Researcher: The target is the sulfur carrier subunit of molybdopterin synthase from a Chloroflexota bacterium. Its site spans strands, helices and loops, including the C-terminal tail.

Target: MSTKIKIPTPLRRHTNGLSTIEIAANENVRDTLCTLTAQYPTIGERLFDSRGQVKSHINIFLNNEDIRFLNGLETNVQDGDTVALLPALAGG

Starting 88-residue minibinder: DEEEEDLEDLFEQFGMYADYLEKYGKKNDNERAKELARLARKYVDQYEIIAEAADEEDLEIYAEILQSALRRLVREAREIIEEEEEEQ

Backbone model:
Amino acid sequence: MSTKIKIPTPLRRHTNGLSTIEIAANENVRDTLCTLTAQYPTIGERLFDSRGQVKSHINIFLNNEDIRFLNGLETNVQDGDTVALLPALAGG
Amino acid sequence: DEEEEDLEDLFEQFGMYADYLEKYGKKNDNERAKELARLARKYVDQYEIIAEAADEEDLEIYAEILQSALRRLVREAREIIEEEEEEQ
């Protein structure tokens, strides 16, 4: 009855070292990330820009599928789904 | 290690597709191909983060995710090319 969020190693300093966070099921990916940020506020600065949009160098996967090929942040999330966050290096 | 070797191969393939799609997009003035090339390049950029910081658990998870992403990228690239050939 929950959704798992996989936290990559570079971000685990914001989740007390945890690689997997279980949270209550949410309607979509956006709500799932907002719930994560409510529990771990400092990760929000790594995920979202000042306008509340997900930073372009963060790749988000739902059940091993890049959400860019689905409905983006509005992609529906169901119980038992896994959301994975994969950061890329910034240019330069 | 098998997972590390698989990731290296995956990132090499992402690089080849990024190069191909960039050239294809410029040659054919195809914005979908250019966008797909940028996505493939982002996956290549993730290799440095994963290679430097990943532990064994991360390697297994990322190998599965990135294998799936490569299959999707190849399918999208094929569809772009096939649509262009049909319009010719």
């Amino acid at each position: 009855m929950s959704t798992k969020i996989k936290i990559p190693t570079p971000l685990r300093r914001h989740t007390n070292g945890l690689s997997t966070i279980e949270i209550a099921a949410n309607e979509n990916v956006r709500d799932t990330l907002c719930t994560l940020t409510a529990q771990y506020p400092t990760i929000g600065e790594r995920l979202f820009d000042s306008r509340g949009q997900v930073k372009s160098h963060i790749n988000i996967f739902l059940n091993n599928e890049d959400i860019r090929f689905l409905n983006g942040l509005e992609t529906n999330v169901q119980d038992g789904d896994t959301v994975a966050l994969l950061p890329a290096l910034a240019g330069g | 290690d098998e997972e590390e070797e698989d990731l290296e191969d995956l990132f090499e393939q992402f690089g080849m597709y990024a190069d191909y799609l960039e050239k294809y997009g410029k040659k054919n003035d195809n914005e979908r191909a250019k966008e797909l090339a940028r996505l493939a390049r982002k996956y290549v950029d993730q290799y440095e983060i994963i290679a430097e910081a990943a532990d064994e658990e991360d390697l297994e998870i990322y190998a599965e995710i990135l294998q799936s992403a490569l299959r999707r990228l190849v399918r999208e690239a094929r569809e772009i090319i096939e649509e262009e050939e049909e319009e010719q």

Modeller: All structures and effects on binding here are computed, not measured. Each variant is made from the best design so far, the template, and compared with it.

Researcher: In binder helix 2, L39 rests against the target's R68 and F69, while K42 hydrogen-bonds to the target's S56 backbone and lies near positively charged R68. Briefly, what do L39→A and K42→N do to binding?

Modeller: They are predicted to impair it. No reliable pose emerges. Alanine may cover too little of the target's F69, but either change could be responsible.

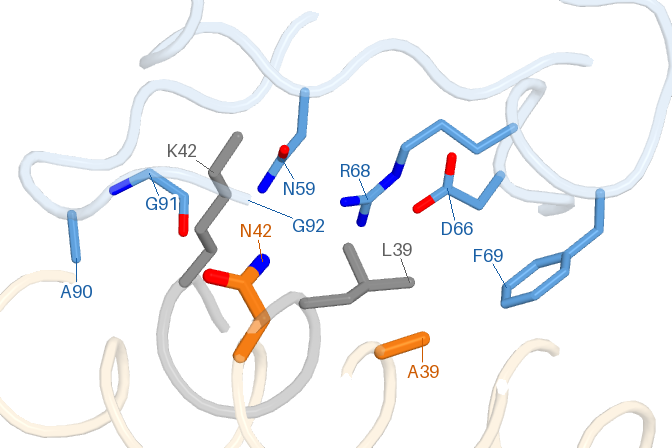
L39→A and K42→N near target R68 and F69, with old side chains gray, new ones orange and target residues blue. These views use one predicted model apiece and draw its polar contacts as dashes; only those that persist from model to model count as bonds in the text.

Researcher: The binder's loop residue D55 forms a salt bridge with target R12, and E76 in helix 3 touches target F69. What is the effect of D55→N with E76→I?

Modeller: Negative, by prediction. The placement is uncertain, though neutral asparagine would give up the charge pairing, which may contribute.

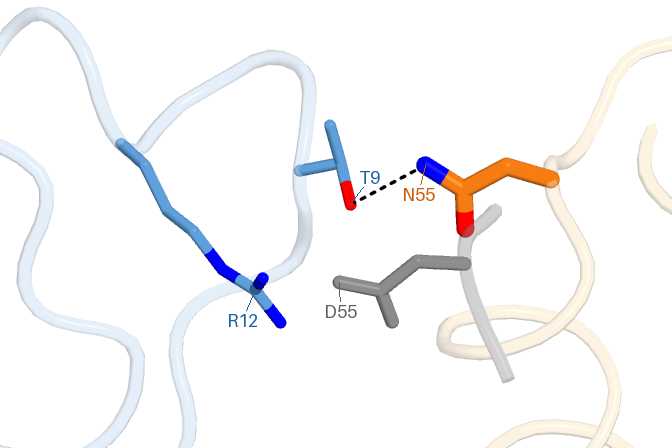
D55→N beside target T9 and R12.

Researcher: In helix 2, D45 grazes target A88 and L89. In helix 3, D58 hydrogen-bonds to target T9 and pairs with R12. Identify the impact of D45→E with D58→S.

Modeller: Predicted binding strength decreases, with no dependable pose. One possible cause is that serine lacks the charge to pair with arginine.

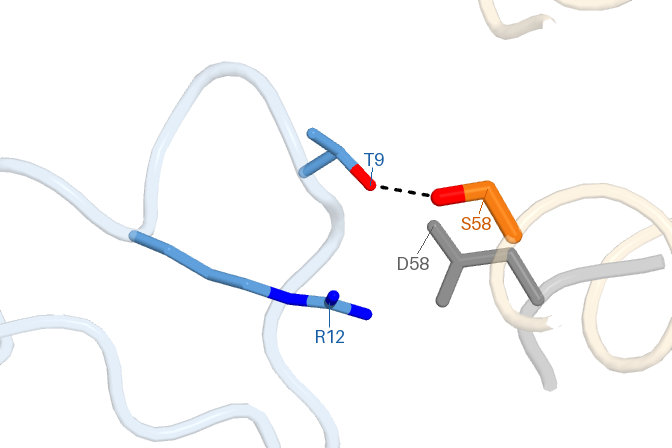
D58→S beside target T9 and R12.

Researcher: Y43 in helix 2 touches target F61 and hydrogen-bonds to D66, while loop residue I49 sits against target P10, P87, A88 and L89. I wonder how Y43→W with I49→T affects recognition.

Modeller: Modelled recognition suffers, and the new contacts are unresolved. Tryptophan lacks tyrosine's hydroxyl and threonine is more polar than isoleucine, but their effects cannot be separated.

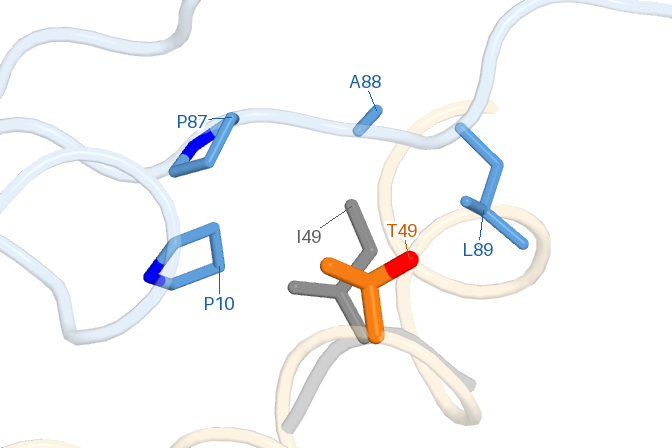
I49→T laid onto the earlier design's pose, near target P10, P87, A88 and L89.

Researcher: Consider E57→L, in helix 3, where the glutamate hydrogen-bonds to target S19. Does it raise, lower or preserve binding?

Modeller: It lowers predicted binding. The pose is unsettled, but this lone change suggests that the position prefers a polar or charged side chain.

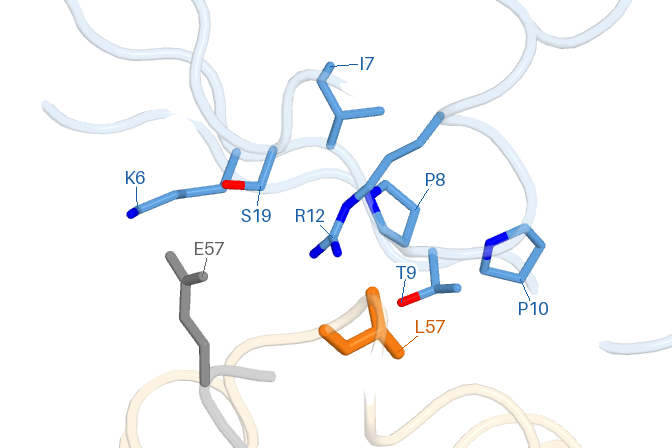
E57→L laid onto the earlier design's pose, near target T9, R12 and S19.

Researcher: Binder I49 touches the target's P10 and tail, and binder E76 its F69. Briefly, I49→L with E76→T, and binding?

Modeller: The pair is expected to impair it. Without a trustworthy pose, contacts offer no explanation.

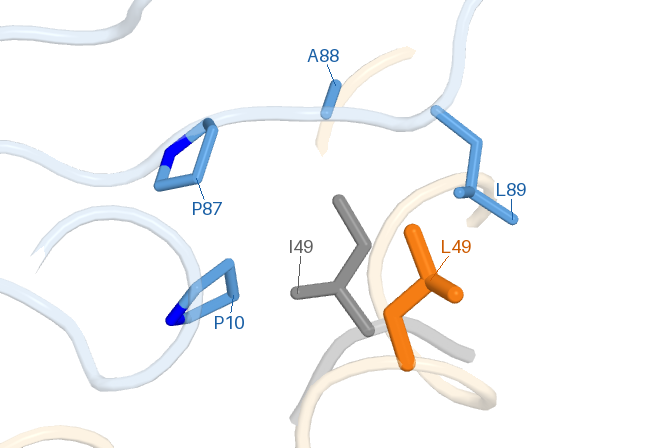
I49→L laid onto the earlier design's pose, near target P10, P87, A88 and L89.

Researcher: The binder's loop residue D29 has no lasting target contact, while I65 in helix 3 lies on target F61 and L86. What is the effect of D29→R with I65→L?

Modeller: Positive, in the prediction, and both changes enter the template. R29 makes no lasting contact either, while L65 meets target F61 and N64. Binder Y43 leaves target F61, and Q46 leaves target L86. Leucine's branching may suit this strand surface better, though neither change is isolated.

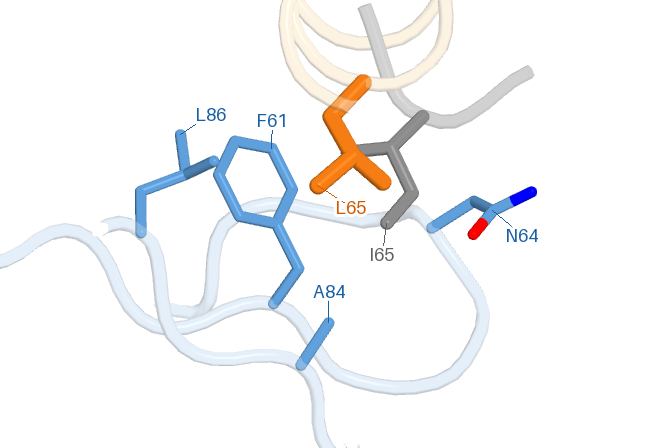
I65→L among target F61, N64, A84 and L86.

Researcher: Binder I49 now rests against target L89 and A90. Identify the impact of I49→G.

Modeller: Predicted binding strength increases greatly, and this becomes the template. G49 only brushes target L89, but binder Y43 gains packing against target F69, and Q46 gains hydrogen bonds to target R68 and the S56 backbone. Glycine may give the loop a freedom that threonine and leucine cannot, letting helix 2 settle against the target.

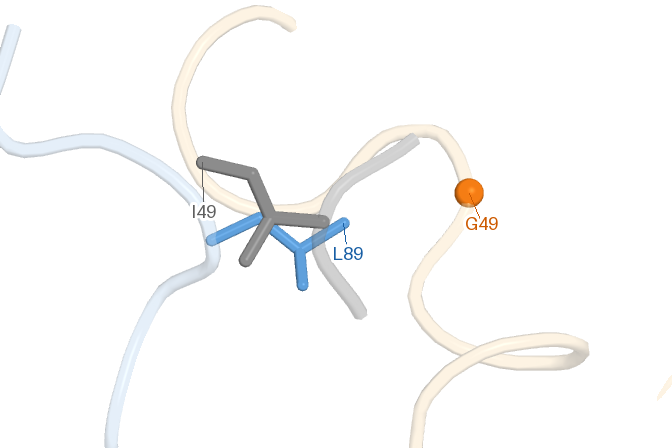
I49→G beside target L89, with the earlier binder laid onto the variant's pose.

Researcher: In helix 3, E57 now forms a salt bridge with target R12, and E64 hydrogen-bonds to target N64. How do E57→Q and E64→L affect recognition?

Modeller: Computed recognition suffers. Q57 only skims target T9 and R12, and L64 finds no stable partner, so either lost polar contact may matter. Helix 2 also loosens: Y43 leaves target F69, and Q46 loses its bonds to target R68 and the L89 backbone.

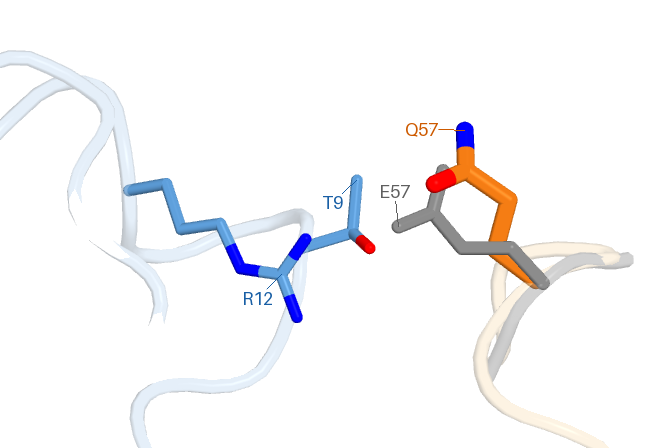
E57→Q beside target T9 and R12.

Researcher: Consider L39→W with E52→N. Binder L39 lies against target R68 and F69, while loop residue E52 has no regular contact. Does binding rise, fall or hold?

Modeller: Predicted binding falls sharply. W39 keeps the same partners and D55 gains a hydrogen bond to target T9, but helix 2 loosens in the same way. The bulky indole may displace it.

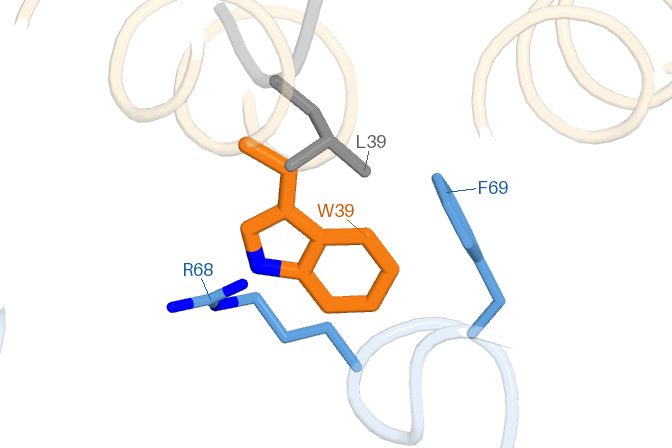
L39→W beside target R68 and F69.

Researcher: Binder K42 sits near the like charge of target R68, which L39 also touches. Briefly, what does L39→W with K42→Q do to binding?

Modeller: It is predicted to impair it severely. W39 touches target D66, R68 and F69, and Q42 hydrogen-bonds to that arginine, yet the same helix 2 contacts disappear. Tryptophan, common to both variants, is the likelier culprit, and removing the repulsion does not compensate.

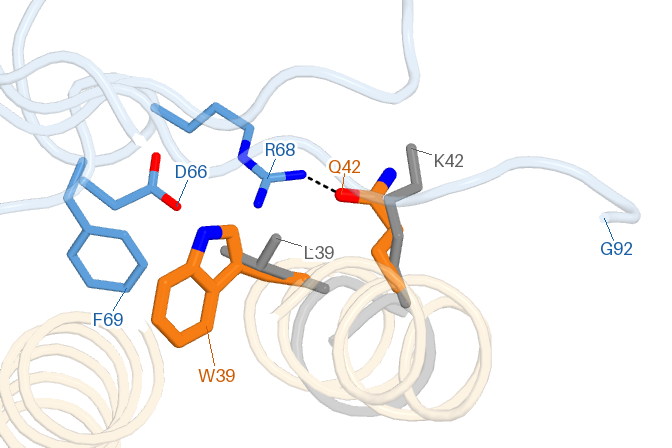
L39→W and K42→Q near target D66, R68, F69 and G92.

Researcher: Binder Q46 hydrogen-bonds to target N59 and R68 and the backbones of S56, L89 and G91, and touches A88. Y62 in helix 3 lies on target L86 and P87, bonding to the latter's backbone. What is the effect of Q46→N with Y62→F?

Modeller: Strongly negative, as modelled. N46 keeps only target A88, F62 lies on target P8 and L86, and binder Y47 loses hydrogen bonds to target N59 and L86. Asparagine is probably too short to sustain glutamine's network.

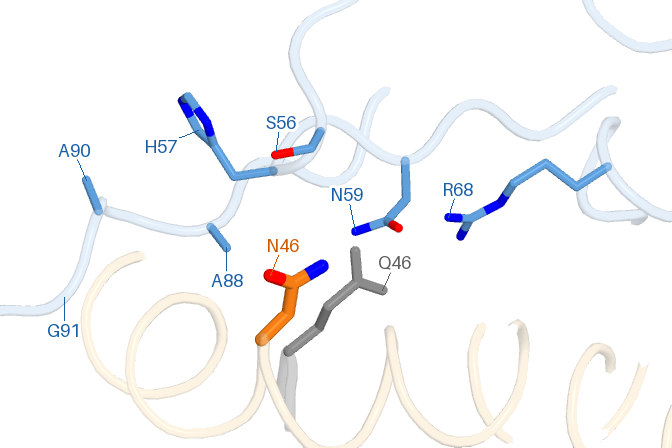
Q46→N among target S56, N59, R68, A88 and G91.

Researcher: Identify the impact of Y62→F alone, at the tyrosine that contacts target L86 and P87.

Modeller: Computed binding strength decreases. F62 packs against target P8 and L86 but cannot bond to the P87 backbone, and helix 2 rearranges. The hydroxyl seems useful, and the larger drop with Q46→N suggests that change has its own cost.

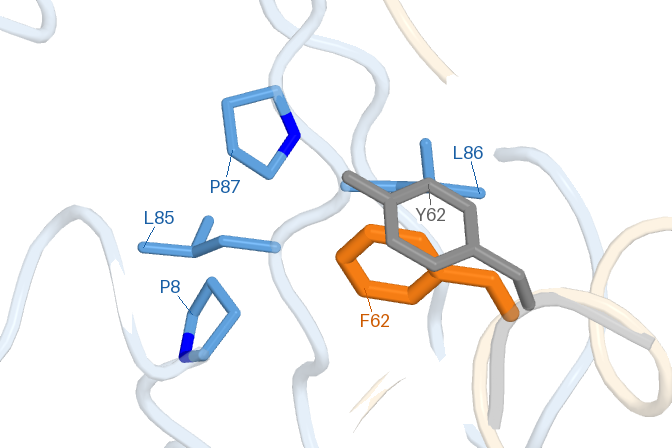
Y62→F beside target P8, L86 and P87.

Researcher: Y47 in helix 2 touches target N59, L86, P87 and A88, hydrogen-bonding to N59 and the L86 backbone. Binder Y62 shares that patch. How do Y47→M and Y62→S affect recognition?

Modeller: Predicted recognition suffers greatly. M47 holds no consistent contact, and S62 scarcely reaches target L86. Removing both tyrosines probably uncovers the hydrophobic patch while also sacrificing its hydrogen bonds.

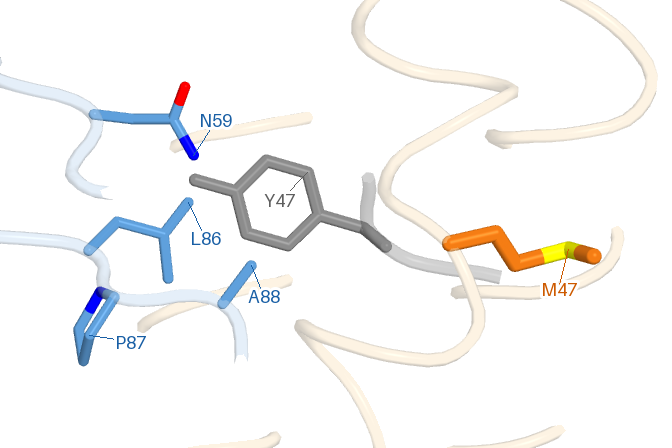
Y47→M near target N59, L86, P87 and A88.

Researcher: Consider L39→R with S68→H. L39 meets target R68 and F69, while S68 in helix 3 nestles against target N64 and bonds to its backbone. Is binding raised, lowered or preserved?

Modeller: Greatly lowered, by prediction, with no credible pose. Arginine could repel target R68, and histidine could crowd target N64, but both explanations are tentative.

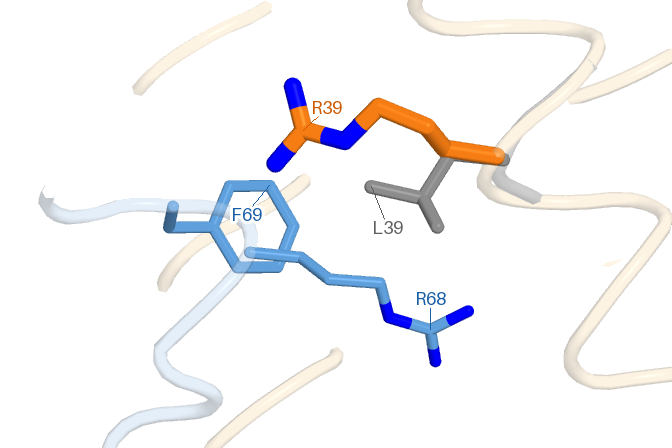
L39→R laid onto the earlier design's pose, beside target R68 and F69.

Researcher: In helix 3, L65 now touches target F61, N64 and L86, and L66 touches target L86. Briefly, L65→M with L66→Y, and binding?

Modeller: They are expected to impair it badly. M65 keeps the same partners, while Y66 touches target F61 and L86 and hydrogen-bonds to N59. Helix 2 loosens again, perhaps pushed by the larger ring, although so many different changes share that loss that it says little about the cause.

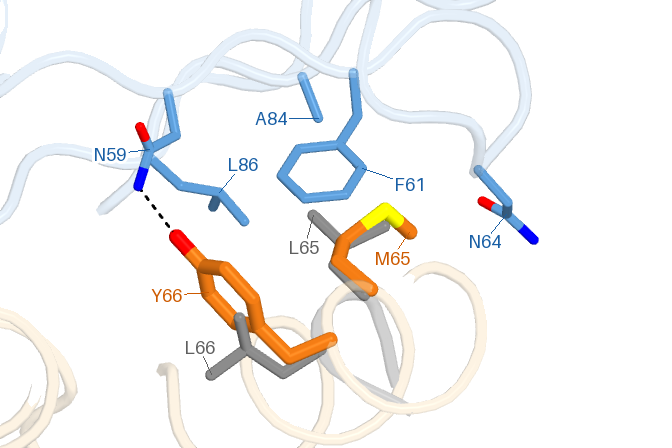
L65→M and L66→Y among target N59, F61, N64 and L86.

Researcher: Binder Y62 sits on target L86 and P87, and L73, further along helix 3, grazes target F69. What is the effect of Y62→Q with L73→V?

Modeller: Strongly negative for predicted binding. Q62 retains only target L86, and V73 still grazes target F69. Binder L39 leaves that phenylalanine, and Q46 loses its bonds to target S56 and R68. Losing the tyrosine is the likelier cause, in line with its other replacements.

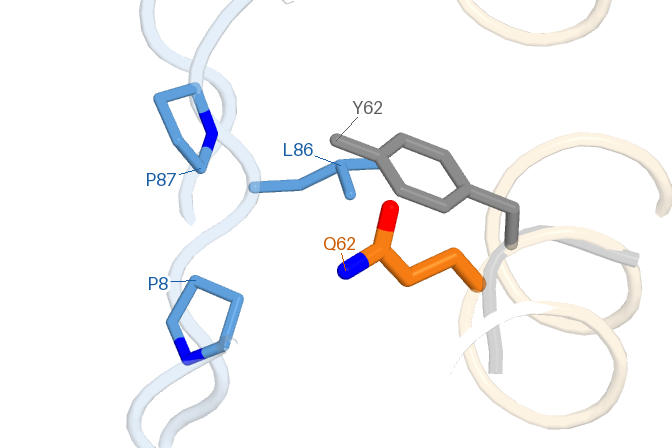
Y62→Q beside target P8, L86 and P87.

Researcher: Which design is best overall?

Modeller: The template carrying D29→R, I65→L and I49→G. It is predicted to bind far better than the starting design, and its interface is modelled with confidence.

Final sequence: DEEEEDLEDLFEQFGMYADYLEKYGKKNRNERAKELARLARKYVDQYEGIAEAADEEDLEIYAELLQSALRRLVREAREIIEEEEEEQ

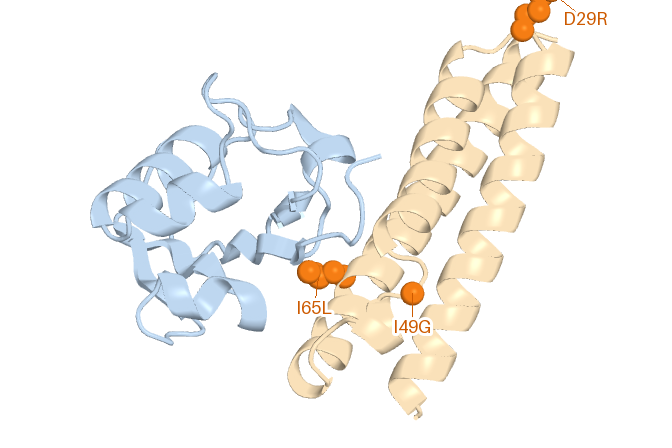
The final complex, with the target pale blue, the binder pale orange and the side chains that differ from the start as orange spheres.

Researcher: What does this target want from a binder?

Modeller: The predictions favor tyrosines at binder positions 47 and 62, whose rings cover target L86 and P87 while their hydroxyls can bond to the backbone. They favor glutamine at 46, long enough to link target S56, N59, R68 and the tail, and glycine at 49 in the adjoining loop. Leucines suit 65 and 66 over the target's strands, and 39 beside binder Y43, against target R68 and F69. Around that core, acidic E57 and D58 pair with target R12, E64 and a small S68 meet target N64, and R72, never varied, pairs with target E65.

The evidence is cleanest at 49, 57 and 62, where changes occur alone; the rest is inferred from pairs and contacts. The predictions argue against bulk or positive charge at 39, shortening 46, replacing either central tyrosine, enlarging 66 or 68, and neutralizing the acids facing target R12.